# Editing a nanobody against a Bacillales VWA-like domain-containing protein

The target is a VWA-like domain-containing protein from Bacillales: MRWQRALLALLKERKDQSIALAIDTSNRPSRPVLIQNIIKLFEKLRPDTLLVQADFKIRDVSPVGIATLKYFKHGKSSYTEVLEWAAAQKIDTLFYITDVTGYFYEELEVNYEVFWLVPDDYMPRVPFGKLIRVA

The starting nanobody, numbered sequentially like the target, is: QVQLQESGGGLVQAGGSLRLSCAASERISSFSSMGWYRQAPGKEREFVATIYSRGNTNYADSVKGRFTISRDNAKNTVYLQMNSLKPEDTAVYYCAAYLYRDDDYYTYWGQGTQVTVSS

Here is the predicted structure of the unmutated complex.
């Protein structure tokens, strides 16, 4: 898969960095197998990755190999808490699985790398970071 | 191949301190990161703290400000200094290490050490 090779390269280039993988759990995913495959790739390639589950607030932070995903149905999401958490934790690179329909606080400064992992067929706009379509 | 041995657990009164050690059978400078996890009876294993090869650290919110992870590369040992202990910190504490070798990551776990905090 082309996106798997791209993630592999990104993770290997950053082998000495602190890495977090956030997942927007505000809705059940339309492609749950795809989400699980992304998580399994991080588990295989960087098992020390912190997995952050969030809707409009952080619900869980645990290493990717330990976490059980817990989805909601309400669809309300905001990226602010995760982005502030990553800054406070001095995360070097944040990967964020989301359809990018959540709230962006426009004045938030993000001084680290963000990769938005979009598990859908469309290409949303993002105010910062780089977008990777994983569908 | 990598073996991790925890030590320093025991019984302590609430408000007390303990220092856990995790000795590795290989140079810890070779690991991408090392960390501490804990599991209380009937509960899922939970994250406590991680230290990365670059020296930056992450902590669970429940222990932030009370616990400190550190390392001594010369002794191949990672430490968890636990201050202001509470009964809810009672658990088996596990050391984990993450090694990048030959284009693969490997995860190693210790056997665990019991920490019991009495009220």
């Amino acid at each position: 898969m082309r996106w798997q090779r791209a993630l592999l390269a990104l993770l290997k280039e950053r082998k000495d960095q602190s890495i977090a993988l956030a997942i927007d759990t505000s809705n059940r995913p339309s492609r749950p197998v795809l989400i699980q495959n992304i998580i399994k790739l991080f588990e295989k390639l960087r098992p020390d990755t912190l997995l952050v589950q969030a809707d409009f607030k952080i619900r869980d932070v645990s290493p990717v190999g330990i976490a059980t995903l817990k989805y909601f149905k309400h669809g309300k999401s905001s990226y602010t808490e995760v982005l502030e958490w990553a800054a406070a934790q001095k995360i070097d690179t944040l990967f964020y699985i989301t359809d990018v329909t959540g709230y962006f606080y426009e004045e938030l400064e993000v001084n680290y790398e963000v990769f938005w992992l979009v598990p859908d067929d469309y290409m949303p706009r993002v105010p910062f970071g780089k977008l990777i379509r994983v569908a | 191949q990598v073996q991790l041995q925890e030590s320093g657990g025991g019984l302590v009164q609430a408000g007390g301190s303990l220092r856990l050690s995790c000795a590795a059978s290989e140079r810890i400078s070779s690991f991408s990161s090392m960390g501490w996890y804990r599991q209380a009876p009937g509960k899922e294993r939970e994250f406590v703290a991680t230290i990365y090869s670059r020296g930056n650290t992450n902590y669970a919110d429940s222990v932030k400000g009370r616990f400190t992870i550190s390392r001594d590369n010369a002794k191949n040992t990672v430490y968890l200094q636990m201050n202001s202990l509470k009964p809810e910190d009672t658990a088996v504490y596990y050391c984990a290490a993450y090694l990048y070798r030959d284009d693969d990551y490997y995860t190693y776990w210790g056997q665990g050490t019991q920490v019991t905090v009495s009220s």

All structures and binding effects here are computed rather than measured, and may be mistaken.

## 1. Position 56

What does glutamine in place of Asn56 do in the binder's CDR2 loop, given a starting design with no reliable pose to show contacts? Predicted affinity falls. The mutant has no trustworthy pose either, so the cause is unclear.

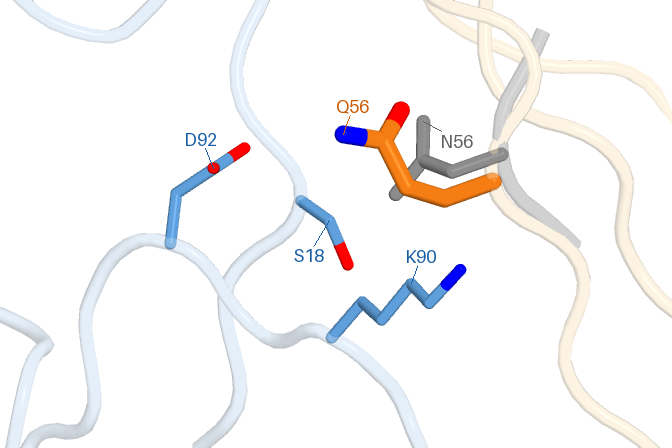
Glutamine (orange) in place of Asn56 (gray), with target residues Ser18, Lys90 and Asp92 (blue). Here and below, any dashes link polar atoms that lie close in one sampled model; the text counts only contacts that most of the models share.

## 2. Position 98

How does glutamate fare in place of Tyr98, a CDR3 residue whose partners are unknown? It is disfavored by the calculation. The placement remains too uncertain to say why.

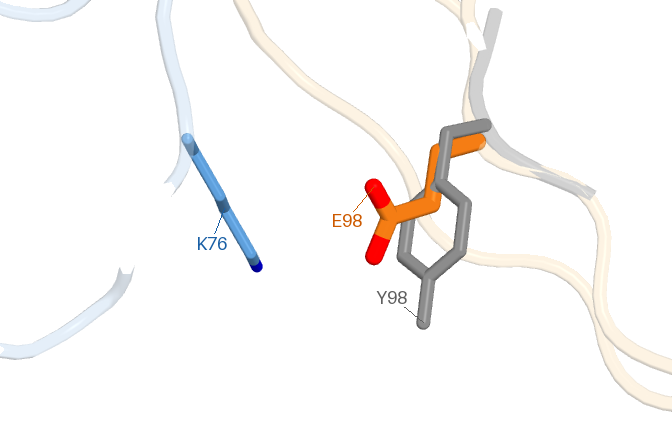
Glutamate in place of Tyr98, with target Lys76 and the old binder overlaid on the new pose.

## 3. Position 56

Does histidine in place of Asn56, still without defined contacts, suit CDR2? This mutant comes out behind in the prediction, with no dependable structure to explain it.

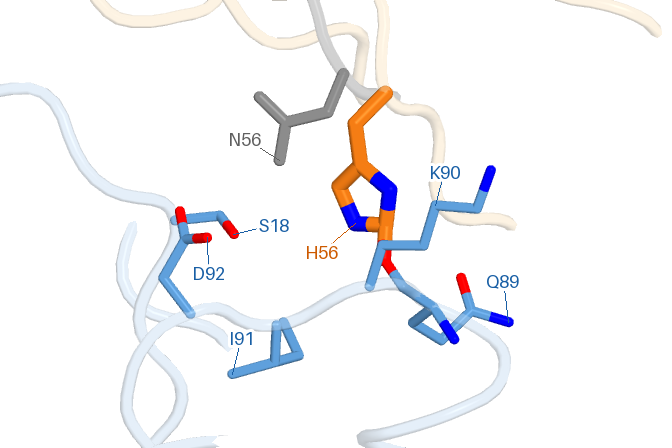
Histidine in place of Asn56, with target Ser18, Gln89, Lys90 and Asp92.

## 4. Position 54

What follows from tyrosine in place of Arg54, removing a CDR2 charge with no established partner? Predicted affinity is lower. The binding geometry stays unresolved, and so does the reason.

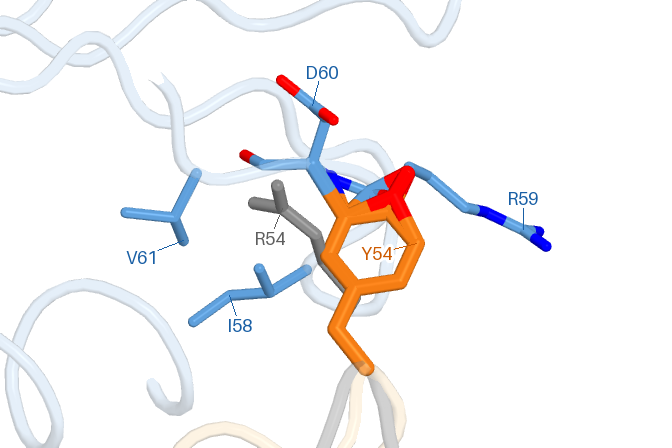
Tyrosine in place of Arg54, with target Ile58 through Val61 and the old binder superimposed on the new pose.

## 5. Position 105

Does tryptophan in place of Tyr105, whose contacts are also uncertain, make a difference in CDR3? Predicted affinity is about the same. The larger ring yields no reliable pose, and the starting design remains the running best.

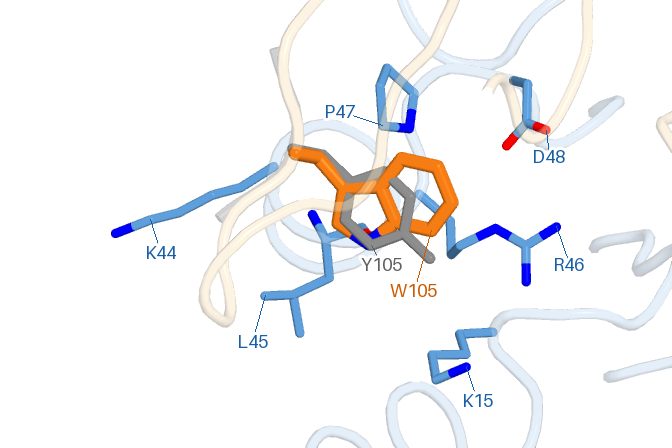
Tryptophan in place of Tyr105, with target Lys15 and Lys44 through Asp48.

## 6. Position 52

What about phenylalanine in place of Tyr52, removing a hydroxyl from a CDR2 ring with unknown partners? Predicted affinity rises, and this mutant becomes the running best. A credible pose appears, with the ring against target Asp48 and Leu50. A plain ring may be easier to bury beside leucine, since it has no hydroxyl needing a hydrogen bond.

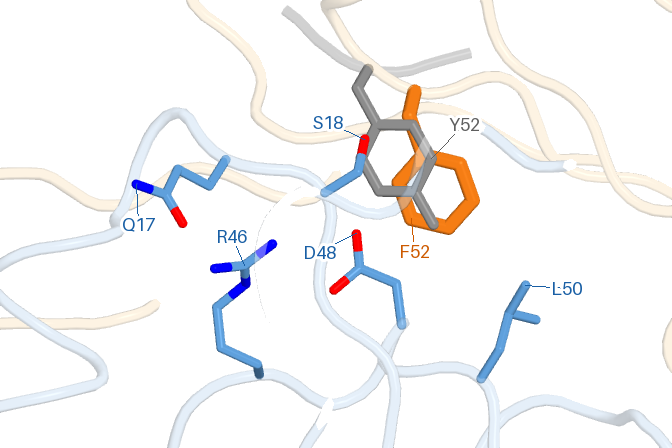
Phenylalanine in place of Tyr52, with target Ser18, Asp48 and Leu50.

## 7. Position 32

In CDR1, Ser32 hydrogen-bonds to target Asp48. What happens with threonine in place of Ser32? Predicted affinity falls sharply, and the pose becomes uncertain again. Threonine keeps a hydroxyl, so its added methyl group may crowd the site or turn that hydroxyl away.

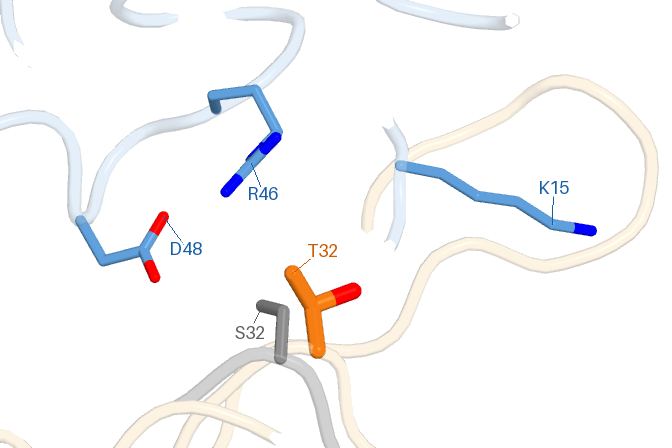
Threonine in place of Ser32, with target Lys15, Arg46 and Asp48.

## 8. Position 58

Asn58 in CDR2 rests against target Leu50. How does valine in place of Asn58 compare? It is strongly favored by the calculation and joins the running best. Valine touches target Leu50 and Gln89, while binder Thr50 gains contact with target Leu50 and binder Asn56 hydrogen-bonds to the backbone of target Lys90. A nonpolar neighbor probably suits the leucine and helps seat the loop.

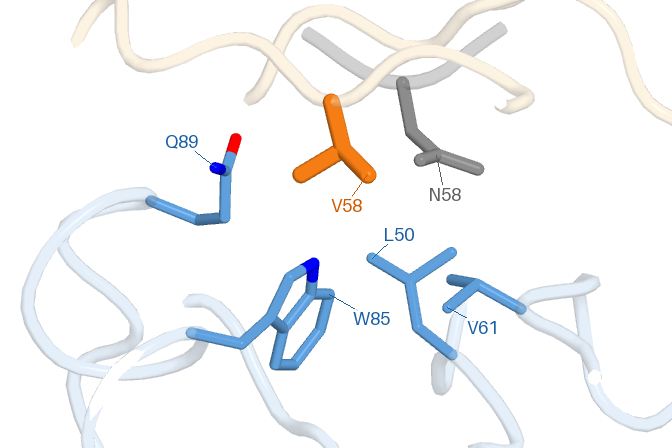
Valine in place of Asn58, with target Leu50, Val61, Trp85 and Gln89.

## 9. Position 53

Ser53 in CDR2 only grazes target Asp16. What does lysine in place of Ser53 change? Predicted affinity increases, and the edit is carried forward. Lysine lies against that aspartate and forms a salt bridge, suggesting that its reach and positive charge both help.

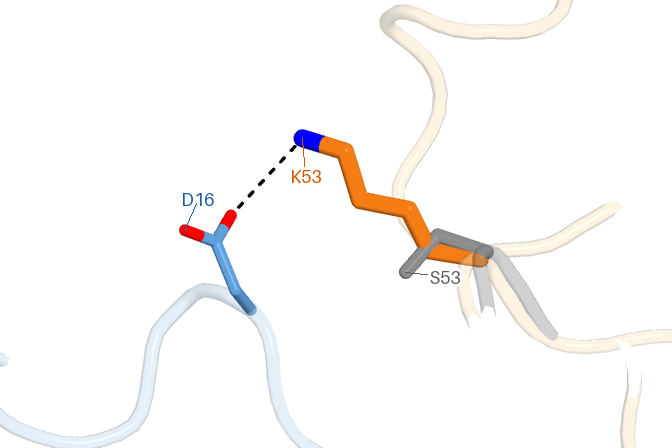
Lysine in place of Ser53, with target Asp16.

## 10. Position 52

Binder Phe52 now touches target Ser18 and Leu50. How does tyrosine in place of Phe52 fare in this setting? It comes out far behind in the prediction.

The ring keeps target Ser18 but leaves Leu50, which binder Phe47 picks up. Binder Ser32 loses its hydrogen bond to target Asp48, binder Ser33 its packing there, and binder Tyr37 its contact with target Ile66. Accommodating the hydroxyl seems to shift the wider interface.

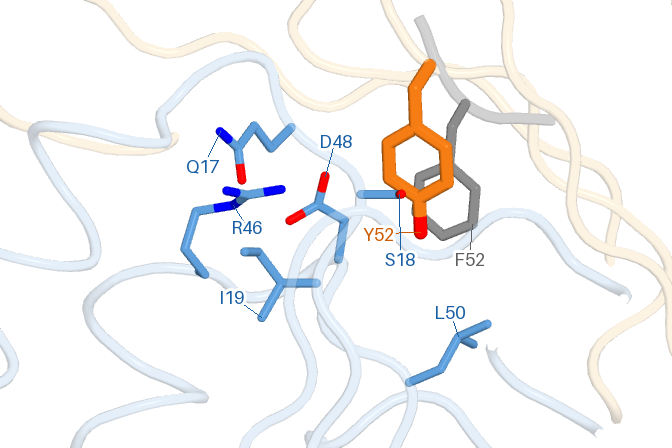
Tyrosine in place of Phe52, with target Ser18, Asp48 and Leu50.

## 11. Position 54

Binder Arg54 sits against target Asp92 in a salt bridge. Does lysine in place of Arg54 matter? Predicted affinity is essentially unchanged, and the running best keeps arginine. Lysine makes the same contacts, so either positive side chain appears to serve.

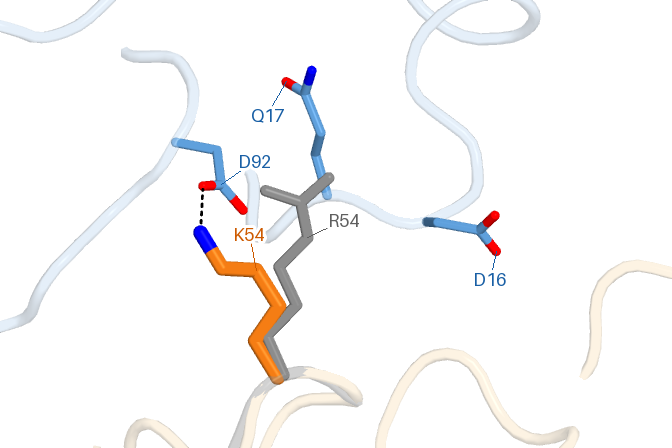
Lysine in place of Arg54, with target Asp16, Gln17 and Asp92.

## 12. Position 56

Binder Asn56 hydrogen-bonds to target Ser18 and the backbone of Gln89 and Lys90, and also leans on Lys90. What does tyrosine in place of Asn56 bring? Predicted affinity is much lower.

The ring meets target Leu50 and Gln89, and binder Phe47 and Val58 gain target Ile66 and Val61, respectively. However, the asparagine's hydrogen bonds vanish, binder Phe52 leaves target Ser18, and binder Lys53 loses its packing and salt bridge with target Asp16. The new packing apparently cannot replace a compact polar network.

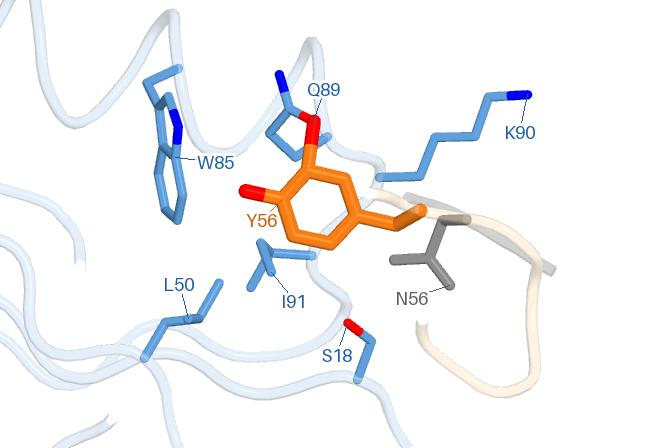
Tyrosine in place of Asn56, with target Ser18, Leu50, Gln89 and Lys90.

## 13. Position 98

In the running best, binder Tyr98 lies against target Pro47 and Asp48. What does glutamate in place of Tyr98 do here? Predicted affinity decreases steeply, and no reliable pose remains. The edit likely sacrifices ring packing on the proline while bringing a negative charge near the aspartate.

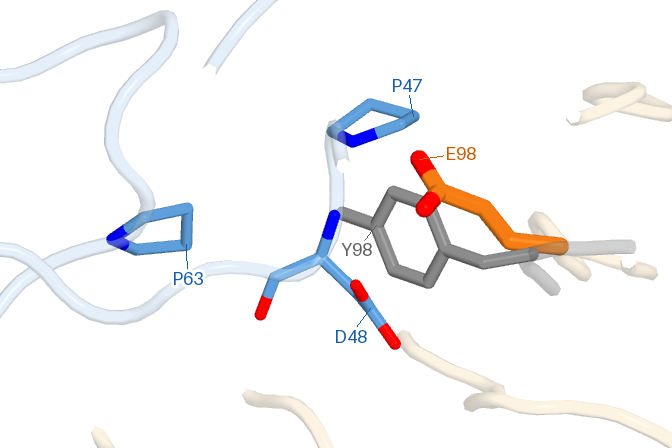
Glutamate in place of Tyr98, with target Pro47, Asp48 and Pro63.

## 14. Position 58

Binder Val58 nestles against target Leu50, Trp85 and Gln89. How is glutamine in place of Val58 received? It is heavily disfavored by the calculation.

Glutamine touches target Leu50 and Ile91, and binder Phe47 also reaches that leucine. The binder loses Ser32's hydrogen bond and Ser33's packing at target Asp48, along with Tyr37's contact with target Ile66. A longer, polar side chain probably fits this largely hydrophobic patch poorly and displaces the binder.

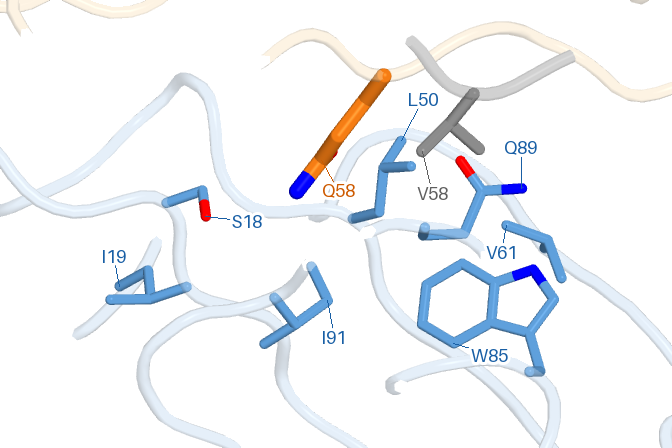
Glutamine in place of Val58, with target Leu50, Trp85, Gln89 and Ile91.

## 15. Position 32

What comes of histidine in place of Ser32, a hydrogen-bond partner of target Asp48? Predicted affinity falls a long way. Histidine bonds to the backbone of target Lys15 instead, while binder Lys53, Arg54 and Asn56 lose packing against target Asp16, Asp92 and Lys90, respectively. The bulky ring may pry CDR2 away.

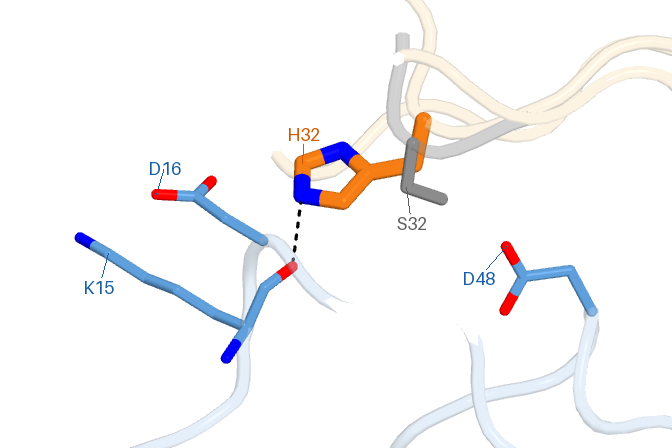
Histidine in place of Ser32, with target Lys15, Asp16 and Asp48.

## 16. Position 32

How about isoleucine in place of Ser32, trading the hydroxyl that bonds to target Asp48 for hydrocarbon? Predicted affinity decreases.

Isoleucine touches target Arg46. Binder Tyr105 gains a hydrogen bond to the backbone of target Leu11 but loses its bond to target Arg46 and its packing on Pro47, and binder Ser33 no longer rests on target Asp48. All three replacements suggest a need for a small hydrogen-bond donor, though the contacts do not explain why isoleucine costs less.

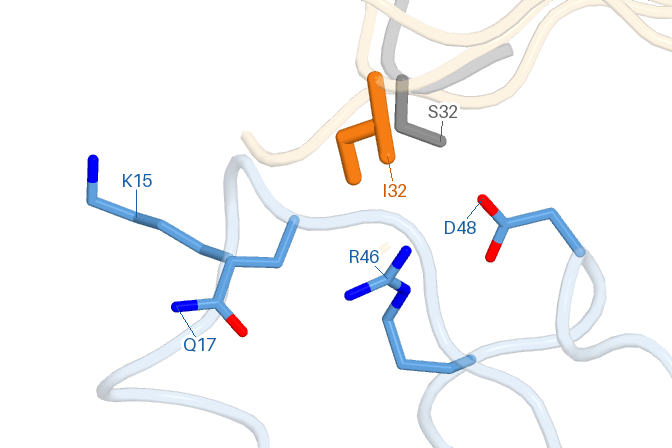
Isoleucine in place of Ser32, with target Lys15, Arg46 and Asp48.

## 17. Position 100

Tyr100 in CDR3 lies along target Lys15. What is the effect of glutamate in place of Tyr100? The mutant comes out about level in the prediction, so tyrosine stays. Glutamate only brushes the lysine and forms no salt bridge, and the ring's packing seems to contribute little.

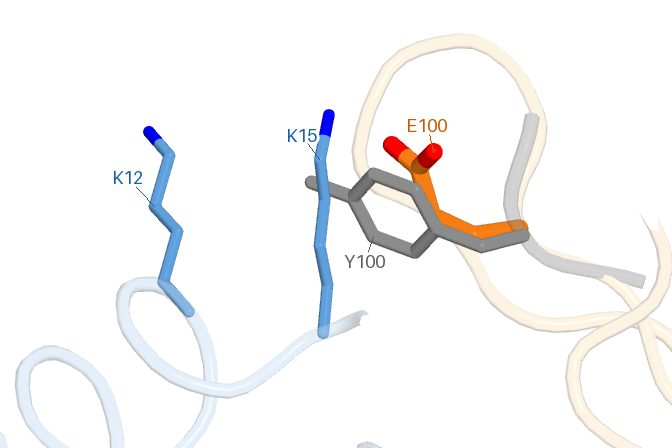
Glutamate in place of Tyr100, with target Lys12 and Lys15.

## The final design and what the predictions favor

The overall best carries phenylalanine in place of Tyr52, lysine in place of Ser53 and valine in place of Asn58. Its predicted affinity is far higher than the starting design's, and its interface is modelled with confidence.

Its sequence is: QVQLQESGGGLVQAGGSLRLSCAASERISSFSSMGWYRQAPGKEREFVATIFKRGNTVYADSVKGRFTISRDNAKNTVYLQMNSLKPEDTAVYYCAAYLYRDDDYYTYWGQGTQVTVSS

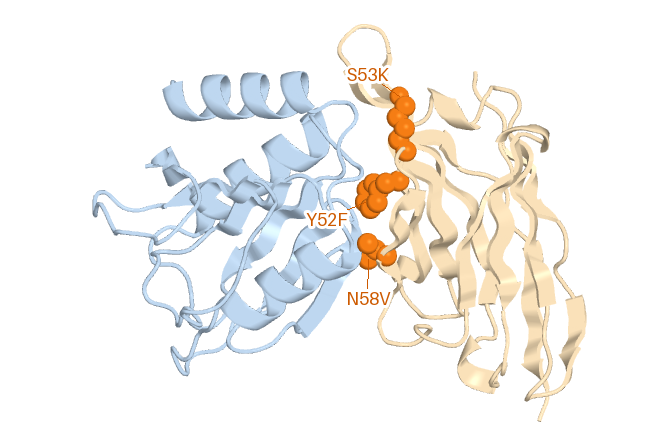
The final complex, with the target pale blue, the binder pale orange and binder Phe52, Lys53 and Val58 as orange spheres.

The predictions favor nonpolar side chains around target Leu50: a plain aromatic ring at binder position 52 and a compact valine at 58. Beside them, they favor long, positive side chains at binder positions 53 and 54 to pair with target Asp16 and Asp92, and asparagine at binder position 56 to bond with target Ser18 and the nearby backbone.

Around target Pro47 and Asp48, they favor the binder's small Ser32 and aromatic Tyr98. Binder Ser33 and Tyr105 also engage this stretch, binder Asp103 pairs with target Lys12, and the framework's Tyr37 and Phe47 cover the area around target Pro63.

The calculation tolerates lysine at binder position 54 and glutamate at 100. It argues against a ring hydroxyl at 52, a polar amide at 58, an acid at 98 and added bulk at 32 or 56, several of which also cost contacts well beyond the edited residue.